Client: The target is a DUF1499 domain-containing protein from a Gemmatimonadota bacterium: MKGLLRGLTSNRAETDPHSPDPRLRGRTYAISFDQVWNAALALSGGQLPRWSVSSADDGGGIIRARVRARLLDNVDDVRIAVILDENGQTRVDVTSTSLLRKRDLGANARHIHRFLRALDTKLGATQALILDATREAQFSA

The starting nanobody, numbered sequentially along its chain, is: QVQLQESGGGLVQPGGSLRLSCAASGTIFSKNTMGWYRQAPGKERELVASISPGGRPNYAESVEGRFTISRDNVKNTLYLQMNSLKPEDTAMYYCRDFDSGSWGQGTQVTVSS

The predicted pose of the binder on its target:
Amino acid sequence: MKGLLRGLTSNRAETDPHSPDPRLRGRTYAISFDQVWNAALALSGGQLPRWSVSSADDGGGIIRARVRARLLDNVDDVRIAVILDENGQTRVDVTSTSLLRKRDLGANARHIHRFLRALDTKLGATQALILDATREAQFSA
Amino acid sequence: QVQLQESGGGLVQPGGSLRLSCAASGTIFSKNTMGWYRQAPGKERELVASISPGGRPNYAESVEGRFTISRDNVKNTLYLQMNSLKPEDTAMYYCRDFDSGSWGQGTQVTVSS
């Protein structure tokens, strides 16, 4: 049922470690929660063009942001979750949903991809610092 | 080490105005996203306004049209101009450097009816 309904609900994109789209796998960083959170907040708060933060729950690790289209009155709502996982790594997951349109023409996936690429760059995250969340023993215990 | 020092709080009547300042040191201020938060008694801190390194502001719905955030990258100072103040704006106001996660000590704003 989920695959059948995606054509009717393509106003939304979200990350999942198992996503077949590599742009939508989120990030697991071997970088402290505080560094990742601060970087995410700075980017969403205005370092990314046409992004603005509507709320930030530092204790809960949730940022809500809005992304405005340059040439259209489209506004997409973006939820960024930054969570310290059970292995002591910092997980970032993103959901992007169009507020005014039923079909996003890939815009929400592009918002997520742009944000995660910018986050990698801002953190100075090499491939050694970006872990694959689907692998069970990613910590060196 | 990033240091942030707020000033300009005080007691003001409803409809009045205040201008808050936040002096920053220990950082490259011009490259940072900066913001103002507030915390009323018994409530969580909430974002009031933020401003990009290039000066593009963003506001909480509750203050849009009444508050203006600005920055002076030469003086390394963040500002919040607060107009048409309401009793609901009573709170401790905090400056935050988003890039470092640092907070100031806060400045009290009290709007007394």
């Amino acid at each position: 049922m989920k695959g059948l309904l995606r054509g009717l609900t393509s106003n939304r994109a979200e990350t999942d470690p198992h996503s077949p789209d590599p742009r939508l796998r989120g990030r697991t960083y071997a970088i402290s929660f505080d560094q990742v959170w601060n970087a995410a907040l700075a980017l969403s708060g205005g370092q990314l063009p046409r992004w603005s933060v509507s709320s930030a729950d530092d204790g809960g690790g949730i940022i809500r942001a809005r992304v405005r289209a340059r040439l259209l009155d489209n506004v997409d709502d973006v939820r960024i979750a930054v969570i310290l996982d059970e292995n002591g790594q910092t997980r970032v997951d993103v959901t992007s949903t169009s507020l005014l349109r039923k079909r996003d023409l890939g815009a929400n996936a592009r918002h997520i991809h742009r944000f995660l690429r910018a986050l990698d760059t801002k953190l100075g995250a090499t491939q050694a610092l970006i872990l694959d969340a689907t692998r069970e023993a990613q910590f060196s215990a | 080490q990033v240091q942030l020092q707020e000033s300009g709080g005080g007691l003001v009547q409803p409809g009045g105005s205040l201008r808050l300042s936040c002096a920053a040191s220990g950082t490259i201020f011009s490259k940072n996203t900066m913001g103002w938060y507030r915390q009323a008694p018994g409530k969580e801190r909430e974002l009031v306004a933020s401003i990009s390194p290039g000066g593009r502001p963003n506001y909480a719905e509750s203050v849009e049209g009444r508050f203006t955030i600005s920055r002076d990258n030469v003086k390394n100072t963040l500002y919040l101009q607060m107009n048409s103040l309401k009793p609901e704006d009573t709170a401790m106001y905090y400056c935050r450097d988003f890039d470092s996660g640092s907070w100031g000590q806060g400045t009290q704003v009290t709007v007394s009816s």

Consultant: All structures and binding outcomes here are predictions, with no measurements behind them.

Client: In the first round, does binding get worse or better with binder Thr33 to Val?

Consultant: Most likely neither, so Thr33 stays. In CDR1, it hydrogen-bonds to target Gln47 and the Ala42 backbone. Valine loses those bonds, and binder Arg56 loses one to target Gly46. Valine's packing against target Ala42, Gly45 and Gln47 may compensate.

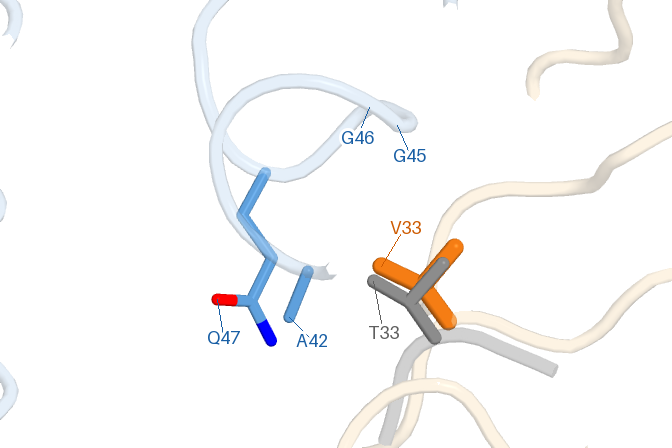
Thr33 to Val, with the old side chain gray, the new one orange, and target Ala42, Gly45, Gly46 and Gln47 blue. Dashes in these pictures mark polar contacts in a single prediction; the text counts only contacts that most of the models share.

Client: Estimate whether Pro53 to Leu improves, impairs or maintains binding.

Consultant: It likely impairs it severely. This CDR2 proline rests against target Gln47, and with leucine no reliable bound arrangement emerges. The compact ring may supply both fit and loop shape.

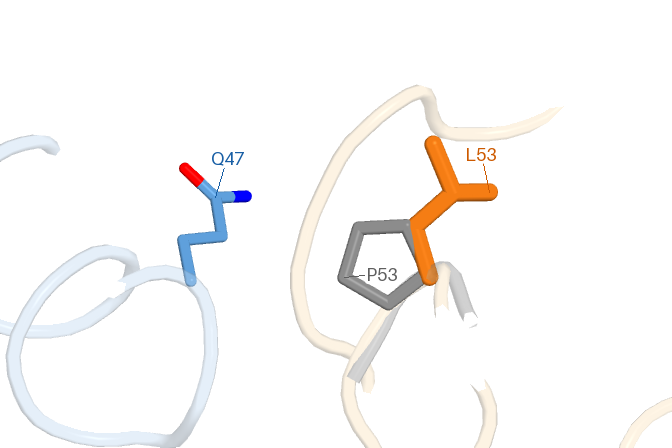
Pro53 to Leu, beside target Gln47.

Client: Would Arg96 to His be preferred over the current lead?

Consultant: No, the lead is predicted to bind far better. Arg96 in CDR3 forms a salt bridge with target Asp58, while the variant cannot be placed with confidence. Histidine, shorter and mostly neutral, probably cannot replace that pairing.

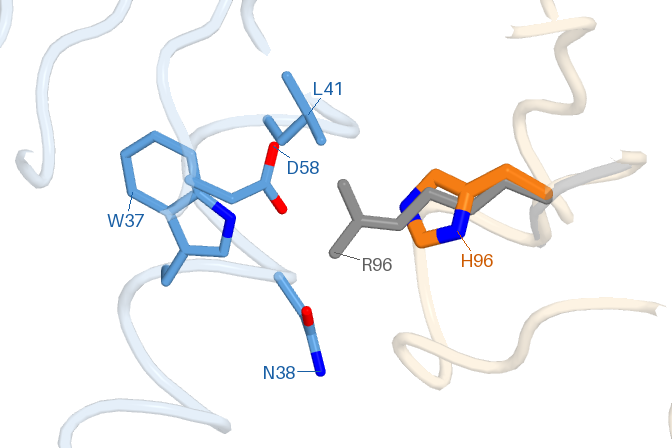
Arg96 to His, with target Trp37, Asn38, Leu41 and Asp58.

Client: Suppose Asp99 to Pro and Gly101 to Pro enter CDR3. What happens?

Consultant: Binding probably weakens sharply. Asp99 hydrogen-bonds to target Gln47 and pairs with Lys122, while binder Gly101 grazes target Asn38. The variant's placement is uncertain; lost charge or a distorted loop could be responsible.

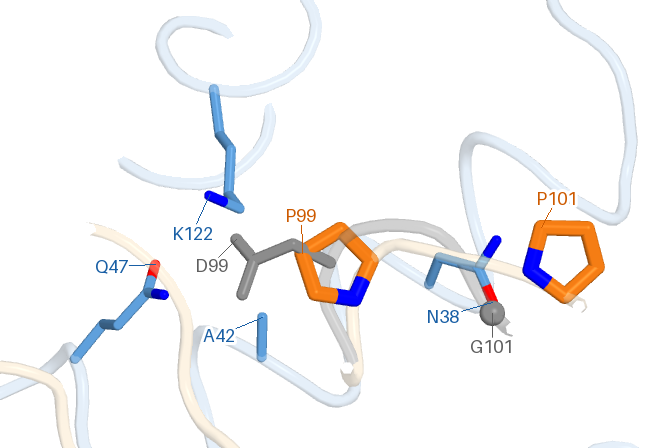
Asp99 to Pro and Gly101 to Pro, with target Asn38, Ala42, Gln47 and Lys122.

Client: Is Lys31 to Leu with Ser50 to Asp going to bind worse?

Consultant: Yes, far worse by prediction. Lys31 in CDR1 brushes target Gln47, and Ser50 in CDR2 brushes target Gly45. No dependable complex emerges afterward. Burying aspartate's charge could be costly, but the two effects cannot be separated.

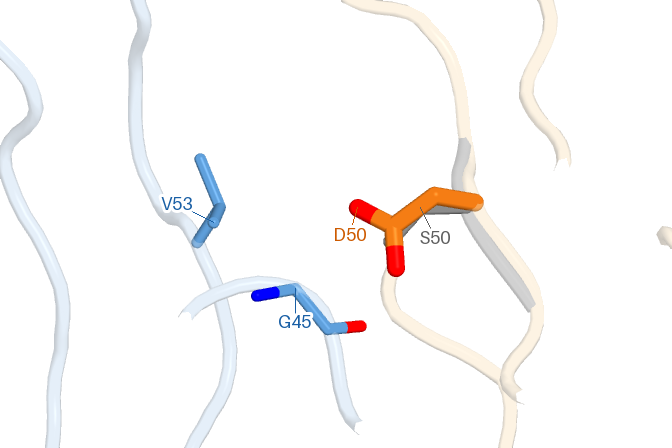
Ser50 to Asp, with target Gly45 and Val53.

Client: Does binding get worse or better with Asn58 to Ser?

Consultant: Much better, most likely, and this becomes the current lead. At this CDR2 position, serine keeps the hydrogen bond to the target's Val53 backbone, though packing on target Ser52 drops away here. Binder framework residue Leu47 gains contact with target Ser55, so the smaller side chain may let the surfaces settle closer.

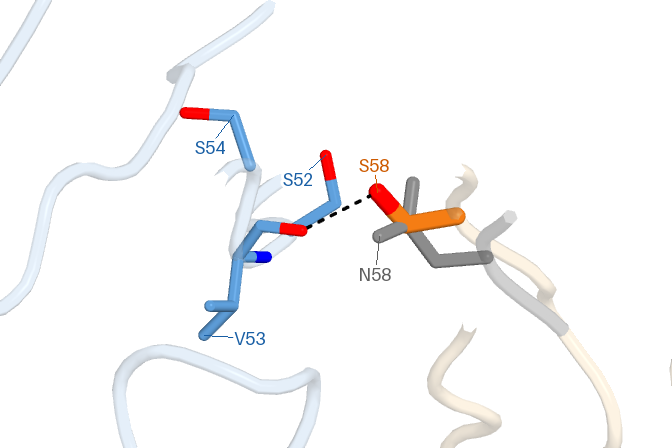
Asn58 to Ser, with target Ser52, Val53 and Ser54.

Client: What is your estimate for Ser58 to Val with Gly101 to Ser?

Consultant: They likely impair binding greatly. The lead's Ser58 bonds to target Val53 and its Gly101 skims target Asn38, but the variant has no trustworthy placement. Losing the hydroxyl at 58 or glycine's flexibility at 101 may matter.

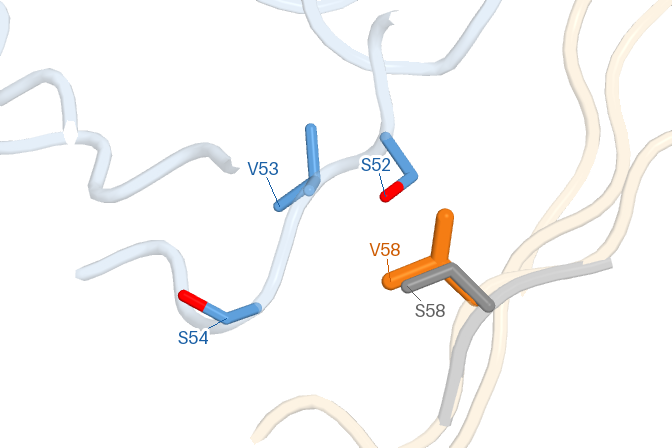
Ser58 to Val, with target Ser52, Val53 and Ser54.

Client: Would Ile28 to Thr with Ser52 to Gly be preferred over the current lead?

Consultant: Yes, it is predicted to bind better, and both edits carry forward. Position 28 in CDR1 has no steady target contact either way. In CDR2, serine's packing on target Gly46 gives way to glycine's light touch on Gly45 and Gly46. Binder Ser50 gains a hydrogen bond to the target's Gly45 backbone, while binder Lys31 loses a backbone bond to target Gln47. Glycine may make room for this target loop, though neither edit is tested alone.

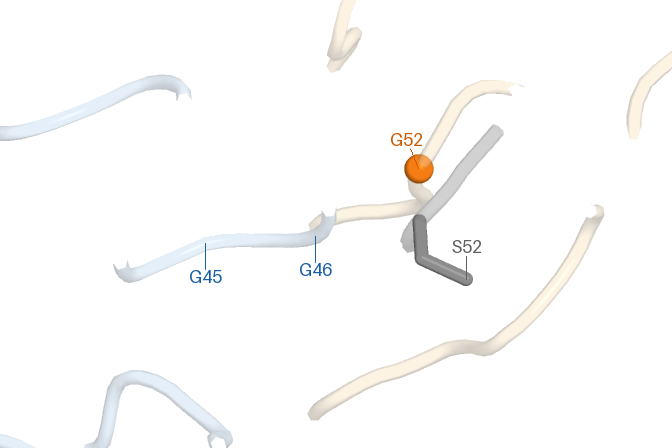
Binder Ser52 to Gly, with target Gly45 and Gly46.

Client: Suppose Ser50 to Thr and Phe98 to Lys are introduced. What happens?

Consultant: Binding probably becomes much weaker. Ser50 bonds to target Gly45, and Phe98 in CDR3 lies against Leu41 and Ala42 on a target helix. The new contacts are uncertain, but lysine seems ill suited to that nonpolar patch, and threonine may crowd the loop.

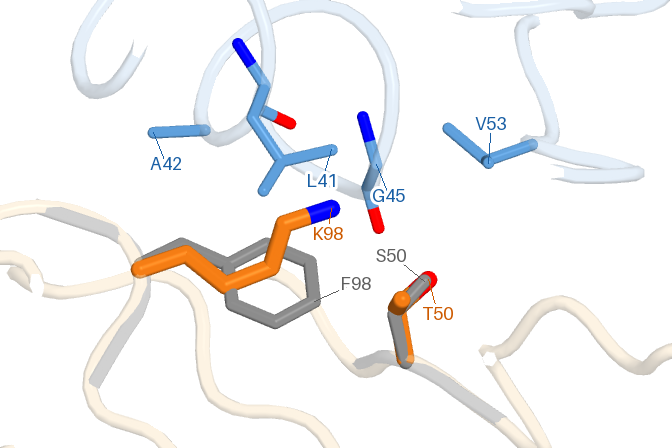
Phe98 to Lys and Ser50 to Thr, with target Leu41, Ala42, Gly45 and Val53.

Client: Is Tyr59 to Phe with Phe98 to Trp going to bind worse?

Consultant: Yes, a large loss is expected. Tyr59 in CDR2 only grazes target Val53, whereas binder Phe98 covers the helix patch. Tryptophan may be too bulky there, though with paired edits and no reliable complex, that remains an inference.

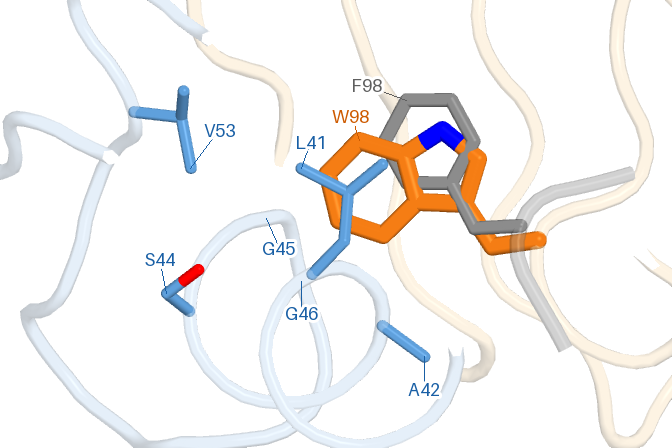
Phe98 to Trp, with target Leu41, Ala42, Gly45 and Val53.

Client: Does Asn32 to Ser make binding worse or better?

Consultant: Worse, most likely. Either residue at this CDR1 position only brushes target Gln47. Binder Arg56 loses a hydrogen bond to the target's Trp51 backbone, but the local contacts do not explain the decline.

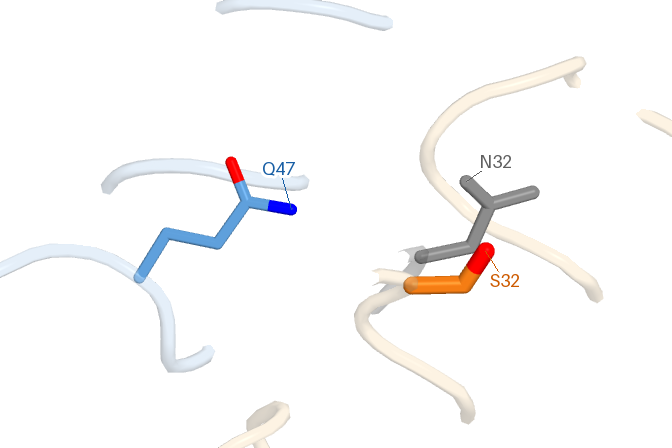
Asn32 to Ser, with target Gln47.

Client: Estimate the effect of Pro53 to Ile with Ser58 to Tyr.

Consultant: They likely impair binding heavily. Pro53 meets target Gln47, and binder Ser58 fits against target Ser52 and Val53. The variant finds no convincing fit, and either larger side chain could obstruct CDR2's approach.

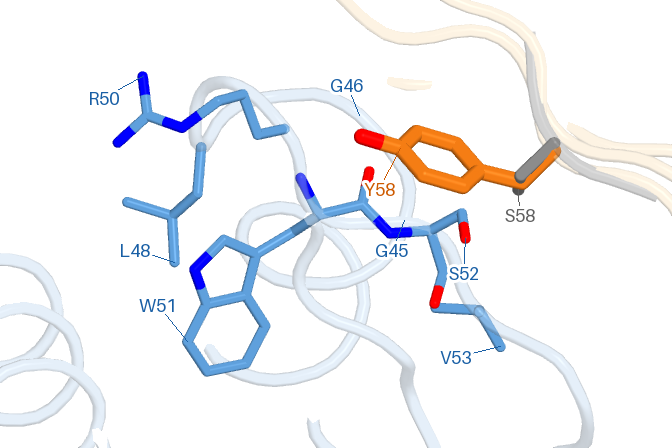
Ser58 to Tyr, with target residues including Trp51, Ser52 and Val53.

Client: Would Arg96 to His with Ser100 to Ile be preferred?

Consultant: No, the current lead is expected to bind far better. Its Arg96 pairs with target Asp58, and its Ser100 backbone, also in CDR3, bonds to target Asn38. The variant's contacts are unresolved. Histidine's earlier effect alone could account for this.

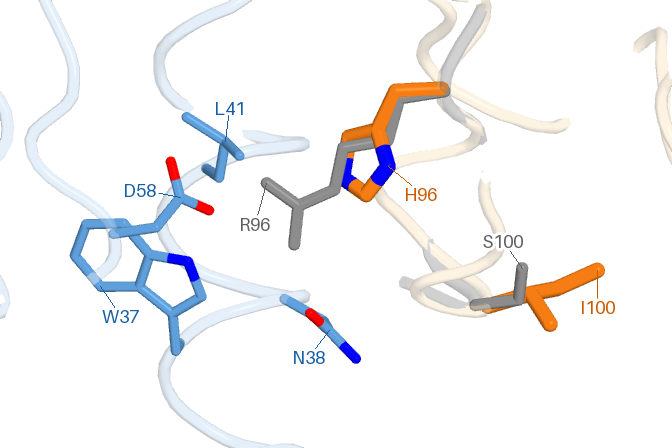
Arg96 to His and Ser100 to Ile, with target Trp37, Asn38, Leu41 and Asp58.

Client: Suppose the edits are Ser58 to Thr and Ser100 to Leu. What happens to binding?

Consultant: Probably little change, so the current lead stays. Threonine keeps contact with target Ser52 but loses the Val53 hydrogen bond, and leucine merely skims target Asn38 where serine's backbone bonds to it. Neither bond appears indispensable.

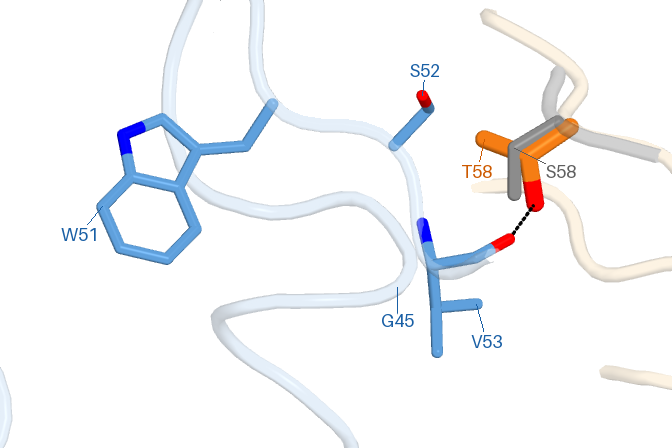
Ser58 to Thr, with target Gly45, Trp51, Ser52 and Val53.

Client: Is Gly52 to Thr with Ser58 to His going to bind worse?

Consultant: Yes, much worse as modelled. Gly52 sits lightly against target Gly45 and Gly46, and binder Ser58 bonds to the target strand at Val53. The variant cannot be positioned reliably, perhaps because both edits add bulk where space is short.

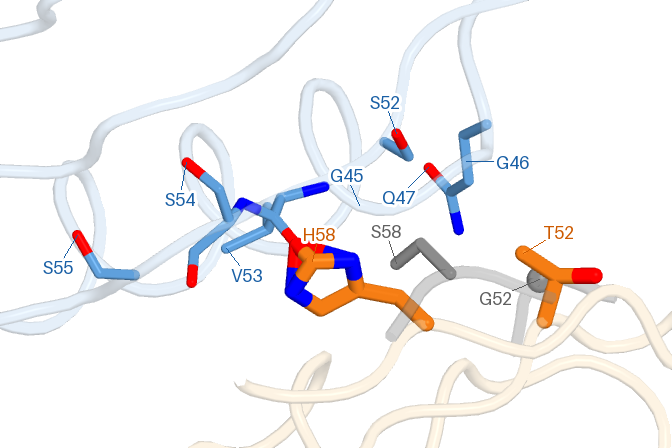
Ser58 to His and Gly52 to Thr, with target Gly45, Gly46, Ser52 and Val53.

Client: Does binding get worse or better with Gly54 to Glu and Pro57 to Thr?

Consultant: Better, most likely, and both CDR2 edits join the current lead. Position 54 has no steady target contact before or after, while 57 goes from none to brushing target Ser52. Binder Arg56 gains packing on target Pro49 and loses its bond to the Trp51 backbone. The loop may be resettling, but neither edit can take sole credit.

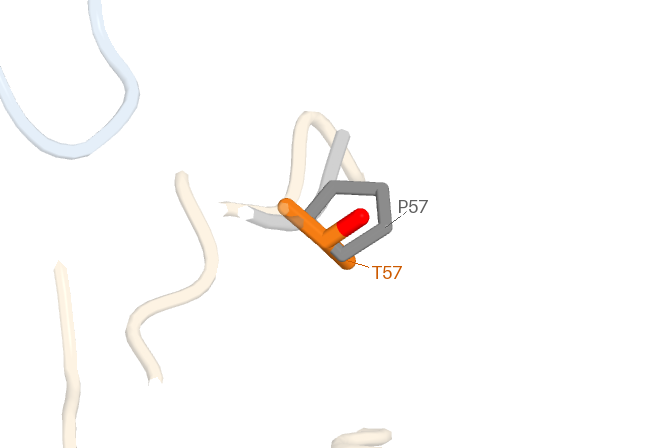
Pro57 to Thr, with no target residue close enough to be drawn.

Client: What is your estimate for Phe98 to Tyr with Gly101 to Asp?

Consultant: They likely impair binding severely. Phe98 contacts target Leu41 and Ala42, and binder Gly101 grazes target Asn38; the variant has no clear binding arrangement. A hydroxyl on the nonpolar patch or an acid replacing glycine could each be costly.

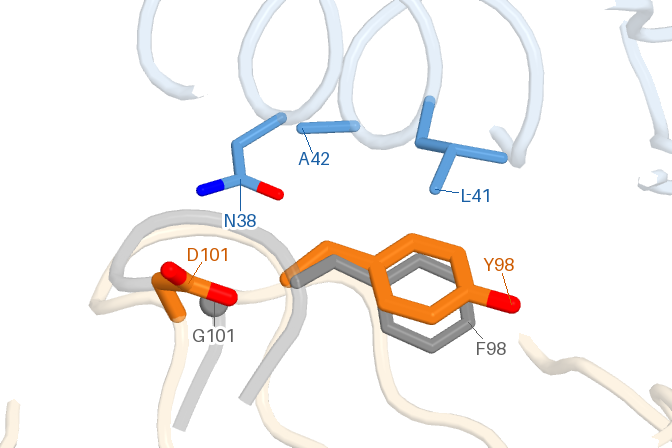
Phe98 to Tyr and Gly101 to Asp, with target Asn38, Leu41 and Ala42.

Client: Would Ser58 to Tyr alone be preferred over the current lead?

Consultant: No, the lead's predicted binding is far better. Serine nestles against target Ser52 and Val53 and bonds to the latter's backbone. Tyrosine by itself leaves no credible fit, suggesting that its ring is too large beside this strand.

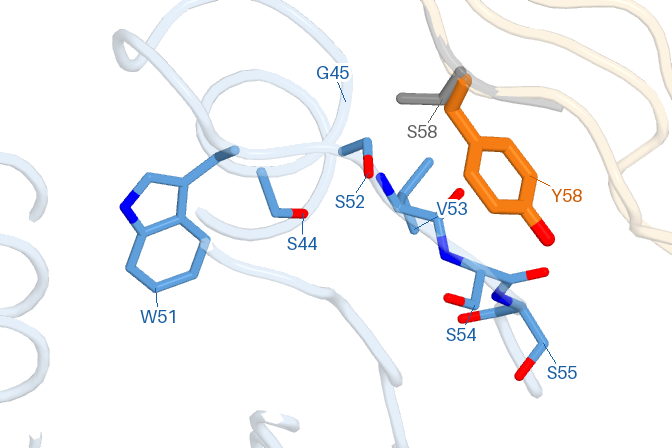
Ser58 to Tyr, with target residues including Ser52, Val53 and Ser54.

Client: Which design is best overall?

Consultant: The one carrying Ile28 to Thr, Ser52 to Gly, Gly54 to Glu, Pro57 to Thr and Asn58 to Ser. It has a confidently modelled interface and is predicted to bind far better than the start: QVQLQESGGGLVQPGGSLRLSCAASGTTFSKNTMGWYRQAPGKERELVASIGPEGRTSYAESVEGRFTISRDNVKNTLYLQMNSLKPEDTAMYYCRDFDSGSWGQGTQVTVSS

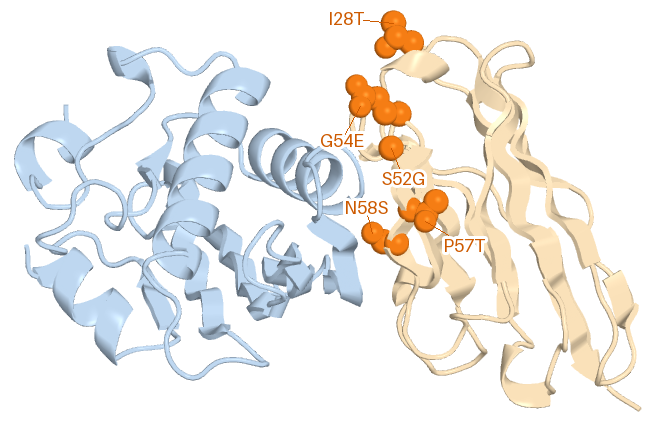
The final complex, with the target pale blue, the binder pale orange and side chains that differ from the start as orange spheres.

Client: What does this target want from a binder?

Consultant: In CDR3, the predictions favor a long, positive Arg96 for target Asp58 and Asn38, a nonpolar Phe98 for target Leu41 and Ala42, and an acidic Asp99 for target Lys122 and Gln47. In CDR2, they favor compact residues: Ser50, Gly52 and Pro53 against the target loop, and Ser58 against the strand, with Arg56 lying along that loop. Binder Thr33 meets target Ala42, Gly45 and Gln47, where valine serves about equally. From the framework, Tyr37 bonds to target Asp58, and Leu47 covers target Val53 and Ser55.

The clearest things to avoid are histidine at 96, leucine at 53, tyrosine at 58 and, less severely, serine at 32. The predictions also discourage replacing binder Ser50, Phe98, Asp99 or Gly101, though that evidence comes only from paired edits.